User: The target is a type II secretion system protein.

Target sequence: MHLELTPEALLTQLGYSVTEQTLNQIKRIIENTEGLEKFLPHIPSFSDALAVEKGYLAMSNSEDYLKIKCDADINADNLAAFTELVSRWADKYKLALKKVDNKNTYYIIGLK

Starting minibinder: QLLLLRIRVLEPGDKDFIVRLARELVEPYAAELAAKGPESFTGTLEHDGRTYRADVTVRDESNDDD

Computed backbone of the complex, before any changes:
Amino acid sequence: MHLELTPEALLTQLGYSVTEQTLNQIKRIIENTEGLEKFLPHIPSFSDALAVEKGYLAMSNSEDYLKIKCDADINADNLAAFTELVSRWADKYKLALKKVDNKNTYYIIGLK
Amino acid sequence: QLLLLRIRVLEPGDKDFIVRLARELVEPYAAELAAKGPESFTGTLEHDGRTYRADVTVRDESNDDD
Repeated sequence: MHLELTPEALLTQLGYSVTEQTLNQIKRIIENTEGLEKFLPHIPSFSDALAVEKGYLAMSNSEDYLKIKCDADINADNLAAFTELVSRWADKYKLALKKVDNKNTYYIIGLK
Repeated sequence: QLLLLRIRVLEPGDKDFIVRLARELVEPYAAELAAKGPESFTGTLEHDGRTYRADVTVRDESNDDD
């Protein structure tokens, strides 16, 4: 994967169809998330790392942020590893996270 | 309906075209796959005499709002 991501390439990496709606959504997320452009080249690697622990990245349906989620049927061992992985990447790449109440879900609200 | 169809090609090299091709082949069936719950499977496809293996994951994100 070339590290320079267009909105179209980013959508494909995340798993979305490229449509006017998804293009507008990802563009709003990039505009609304201070510093996210610095993290974009790392999204393919982050997505691959999350997948080992049943995690993934998604666009929020209700906010203009990317969110880090895990599958609802994640077992306790994978959940612990997922939580540690999220913390480790946030520390390394200076991600500002906001945890969603009562969910194993984190919004990426910016870079520190 | 908002479906998240992620494809990860397992072979090394430039994979962007193969991901797009695999997506076109799977996308018509994505709603049926997502209705069975989140699942991941490995598929194969051939292009220009070369075989590619890919992990395919489909998730229904329509109702996962915060």

Advisor: All structures and binding effects here are predictions, so experiments might show something different.

User: The first trial puts isoleucine in place of the binder's Leu5 and phenylalanine in place of its Arg23. What happens?

Advisor: Predicted affinity increases, and this becomes the baseline. On the first strand, position 5 keeps its backbone hydrogen bond to target Gly15. On the helix, Phe23 trades arginine's hydrogen bonds for packing against target Thr12, Gly15, Tyr16 and Ser17. A flat ring may suit this patch, but neither substitution can be credited alone.

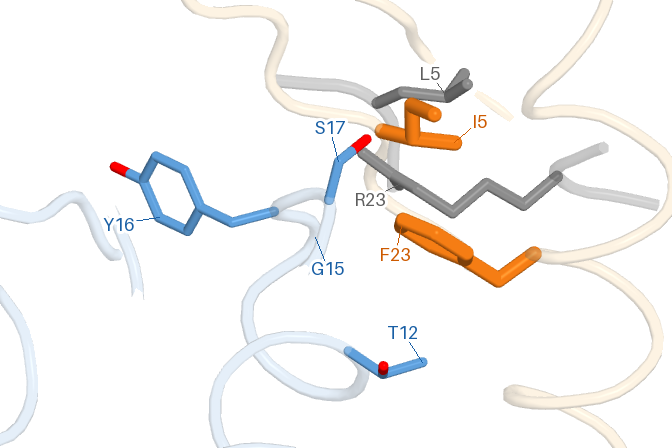
Phe23 and Ile5 with target Thr12, Gly15, Tyr16 and Ser17; old side chains are gray, new ones orange and target residues blue. Only one of the repeated predictions is pictured each time, with dashes for its possible hydrogen bonds; some don't hold up in repeat predictions, and the text doesn't count them.

User: What about tyrosine in place of Asp64, in the binder's tail?

Advisor: It is predicted to be tolerated, and the baseline stays. Salt bridges to target Lys67 and Lys69 give way to packing against target Asn61 and Ser62, perhaps an even exchange.

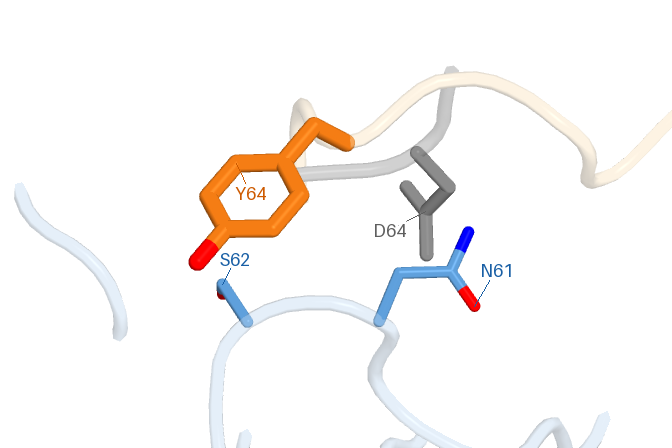
Tyrosine in place of Asp64, with target Asn61 and Ser62.

User: And arginine in place of Ile7, on the first strand?

Advisor: Predicted binding is far weaker, so Ile7 stays. Isoleucine only grazes target Asp48, and the variant cannot be placed reliably on the target. Contacts don't explain this, though a charge here might disturb the binder's fold.

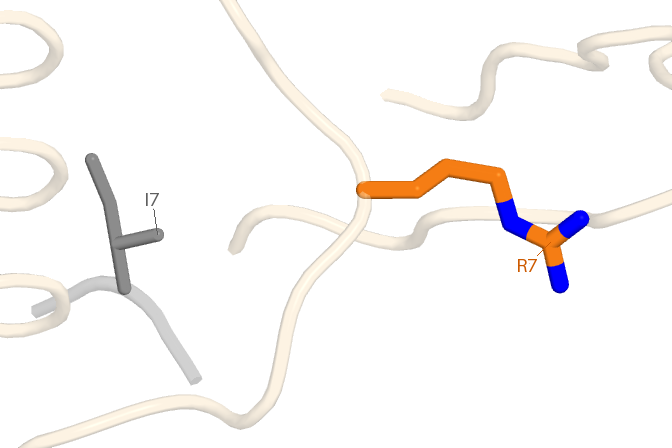
Arginine in place of Ile7, overlaid on the baseline's pose.

User: How do aspartate in place of Glu27 and asparagine in place of Ser62 fare together?

Advisor: The predicted effect is strongly negative, and both are dropped. Helix position 27 still hydrogen bonds to target Ser17, and tail position 62 still just brushes target Asn61, leaving the loss unexplained.

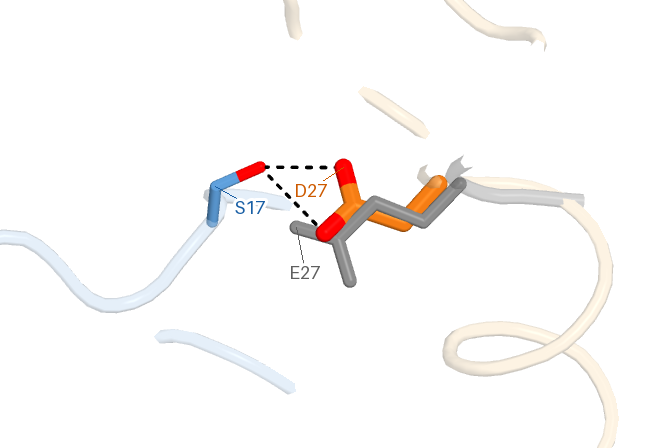
Aspartate in place of Glu27, with target Ser17.

User: What does aspartate in place of Arg59 do on the third strand?

Advisor: Predicted affinity decreases, so Arg59 remains. Arginine lies against target Tyr56 and pairs with target Asp71. Aspartate pairs with target Lys67 and Lys69 instead, and the binder shifts, losing packing through its Leu2 and Leu4. The new salt bridges apparently don't compensate.

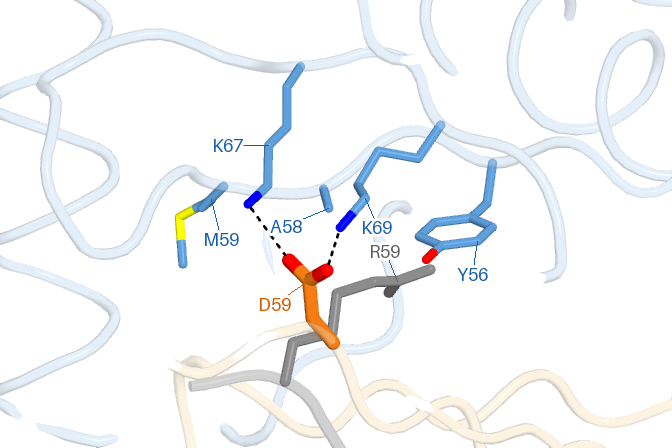
Aspartate in place of Arg59, with target Tyr56, Lys67 and Lys69.

User: And aspartate in place of Arg8, on the first strand?

Advisor: This is computed to be unfavorable and is not kept. Arg8 rests against target Asp48, whereas aspartate finds no lasting partner, and binder Lys15 loses its salt bridge to Asp48. Repulsion between the acids is a plausible cause.

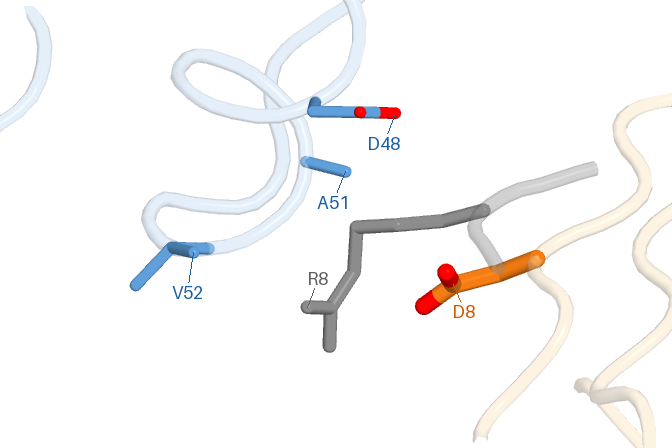
Aspartate in place of Arg8, with target Asp48, Ala51 and Val52.

User: What about lysine in place of Arg6, with phenylalanine in place of Glu61?

Advisor: Predicted binding is weaker, and the baseline stands. Strand position 6 exchanges packing with target Ser47 and a salt bridge to target Asp48 for a hydrogen bond to the target's Leu14 backbone. Tail position 61 loses its salt bridge to target Lys69 and hydrogen bond to target Tyr56, while its new ring meets Tyr56 and Ala58. Either substitution could be responsible.

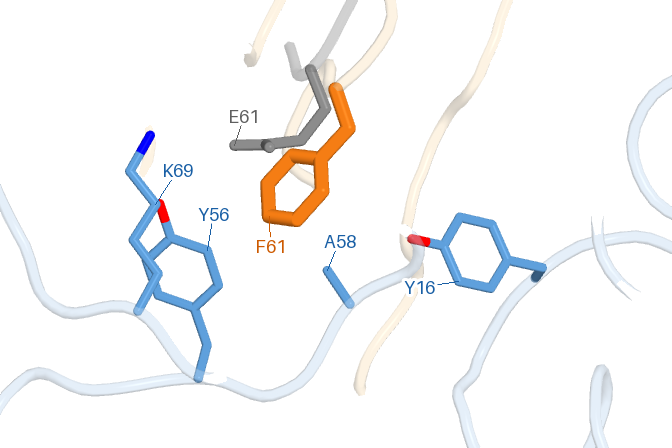
Phenylalanine in place of Glu61, with target Tyr16, Tyr56, Ala58 and Lys69.

User: How does methionine in place of Leu4 fare on the first strand?

Advisor: The predicted effect is negative, so leucine stays. Methionine keeps leucine's contacts with target Gly15, Tyr16 and Tyr56 and also reaches Ala58. Its flexibility may cost more than that reach provides.

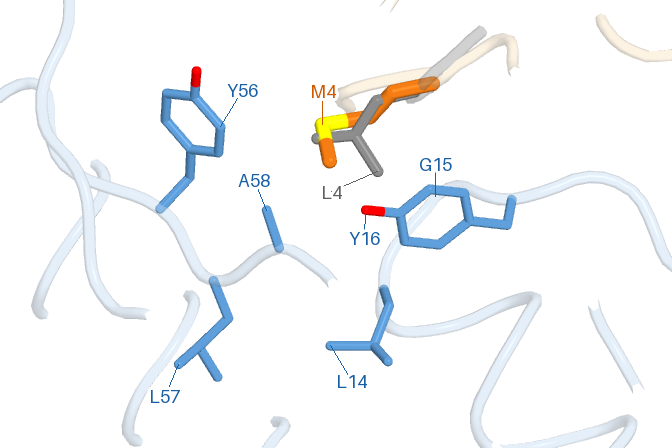
Methionine in place of Leu4, with target Gly15, Tyr16, Tyr56 and Ala58.

User: And arginine in place of Val19, on the helix?

Advisor: Predicted binding is stronger, and Arg19 joins the baseline. Valine hardly reaches target Thr12 and Gln13, while arginine forms a salt bridge to target Asp48, taking over from binder Lys15. Its length and charge probably suit this acidic site.

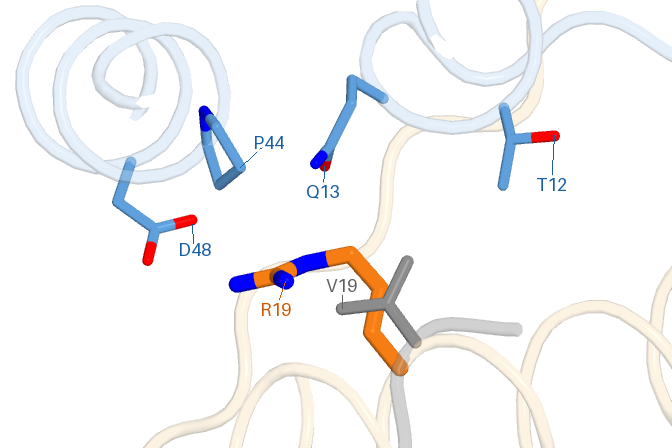
Arginine in place of Val19, with target Thr12, Gln13, Pro44 and Asp48.

User: What does phenylalanine in place of Glu61 do alone?

Advisor: Predicted affinity is essentially unchanged, and Glu61 stays. Packing against target Tyr56 and Ala58 replaces glutamate's salt bridge, now to target Lys67. This suggests binder Lys6 caused the earlier pair's loss, although the baseline has since changed.

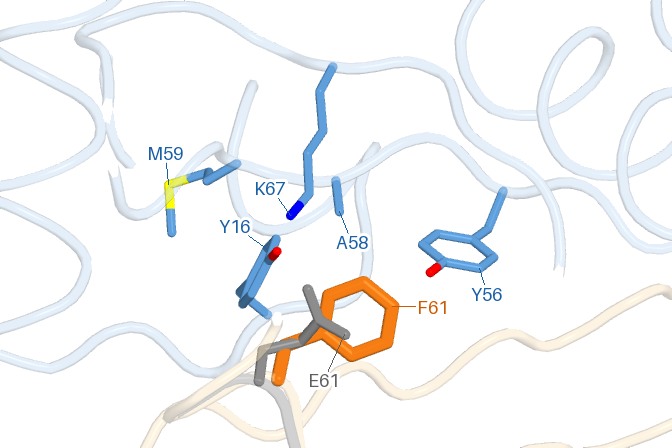
Phenylalanine in place of Glu61, with target Tyr56, Ala58 and Lys67.

User: And valine in place of Glu61?

Advisor: It too is predicted to be tolerated, without displacing the baseline. The salt bridge goes, but the backbone hydrogen bond to target Asn61 survives with all three residues, so the side chain seems to matter little.

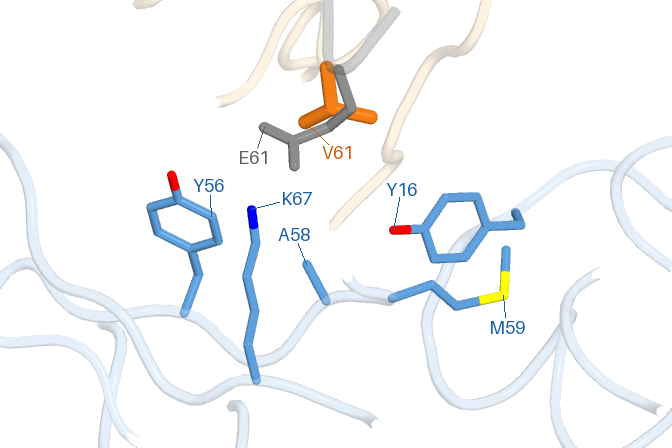
Valine in place of Glu61, with target Tyr56, Ala58 and Lys67.

User: What about tryptophan in place of Leu4, with aspartate in place of Arg19?

Advisor: The pair is predicted to be severely damaging and is discarded. No dependable bound arrangement emerges. Tryptophan may crowd leucine's site by target Tyr16 and Tyr56, and aspartate may repel target Asp48, but this trial cannot separate them.

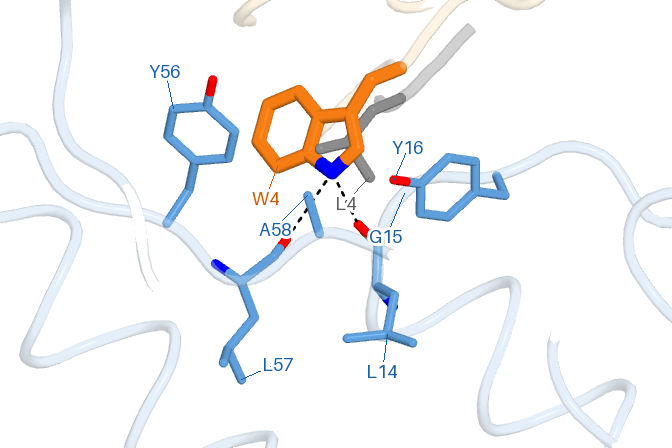
Tryptophan in place of Leu4, with target Gly15, Tyr16, Tyr56 and Ala58.

User: How does leucine in place of Asp66 fare at the tail's tip?

Advisor: Predicted affinity decreases sharply, so Asp66 remains. Aspartate makes a salt bridge to target Lys67 and hydrogen bonds to target Ser60 and Tyr107. Leucine offers only a backbone hydrogen bond to Lys67 and packing against target Lys103. This lysine-rich patch appears to prefer an acid.

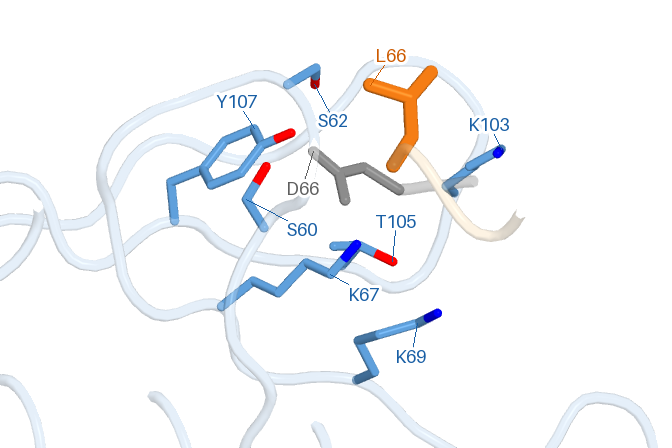
Leucine in place of Asp66, with target Ser60, Lys67, Lys103 and Tyr107.

User: And methionine in place of Ile5?

Advisor: It is computed to be unfavorable, and Ile5 stays. Methionine retains the backbone hydrogen bond to target Gly15 and adds packing there, but binder Leu4, Arg8 and Arg59 lose contacts. Isoleucine, branched near the backbone, may steady the strand better.

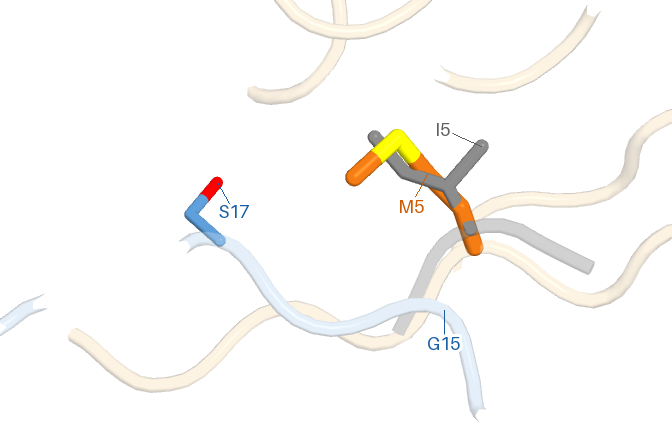
Methionine in place of Ile5, with target Gly15 and Ser17.

User: What does proline in place of Asp65 do in the tail?

Advisor: The predicted effect is positive, and Pro65 is carried forward. Its backbone hydrogen bond moves from target Lys69 to target Ser62, and binder Glu61 regains target Tyr56. Proline may stiffen the tail usefully, but binder Arg19 and Asp66 lose salt bridges, so the contacts give no clear explanation.

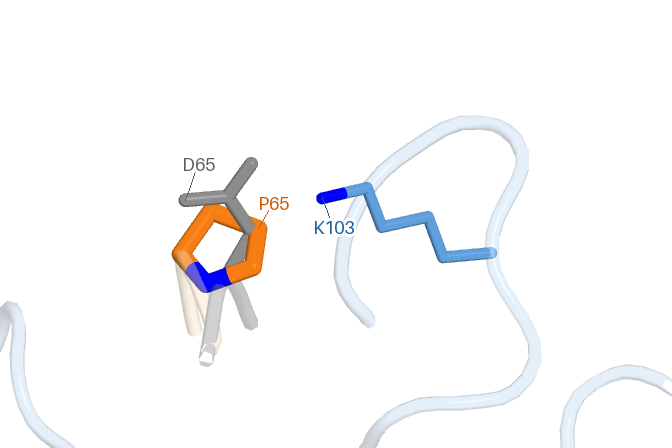
Proline in place of Asp65, with target Lys103.

User: And alanine in place of Asp16, on the helix?

Advisor: This is computed to be favorable and enters the baseline. Aspartate has no persistent target contact, whereas alanine sits against target Pro44 and hydrogen bonds through its backbone to target Gln13. A small, uncharged side chain may let the helix settle closer.

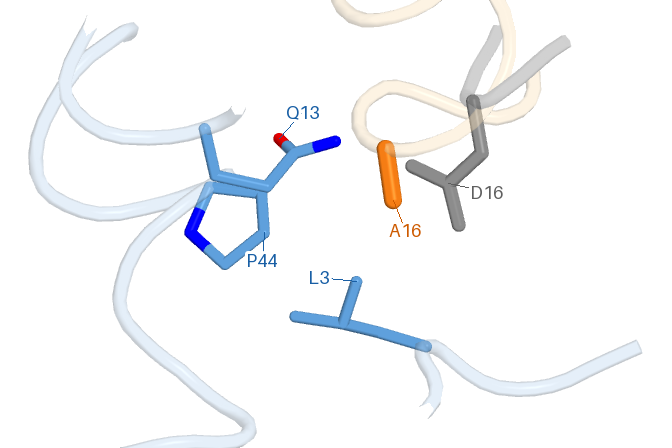
Alanine in place of Asp16, with target Leu3, Gln13 and Pro44.

User: Which design ranks highest overall?

Advisor: The one combining Ile5, Ala16, Arg19, Phe23 and Pro65, whose predicted binding is far stronger than the starting design's.

Its sequence: QLLLIRIRVLEPGDKAFIRRLAFELVEPYAAELAAKGPESFTGTLEHDGRTYRADVTVRDESNDPD

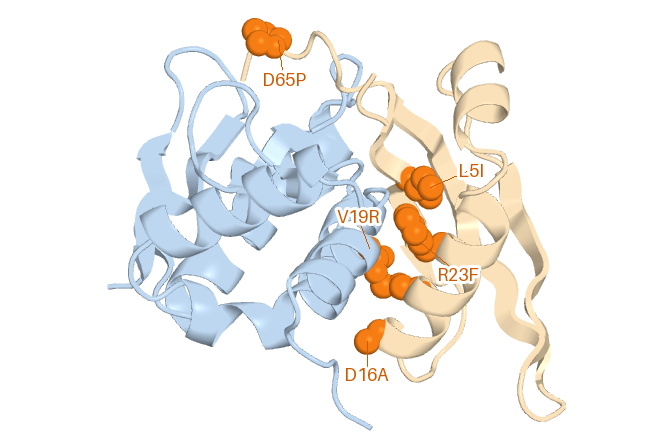
The whole complex, with the target pale blue, the binder pale orange and the substituted side chains as orange spheres.

User: What does this target want from a binder?

Advisor: The predictions favor a strand hydrogen bonded to target Gly15 through binder Ile5, with Leu4 against target Tyr16 and Tyr56. On the binder's helix they favor small Ala16 beside target Pro44 and long, positive Arg19 reaching target Asp48. Aromatic Phe23 covers the target's Gly15 loop, though its benefit is seen only together with Ile5. Binder arginines at 8, 59 and probably 6 are worth keeping, as is acidic Asp66 among the target's lysines, with proline before it. Binder positions 61 and 64 are more permissive.

The predictions disfavor aspartate at binder position 8 or 59, methionine at 4 or 5, arginine at 7 and leucine at 66. They also argue against pairing Trp4 with Asp19, Asp27 with Asn62, or Lys6 with Phe61.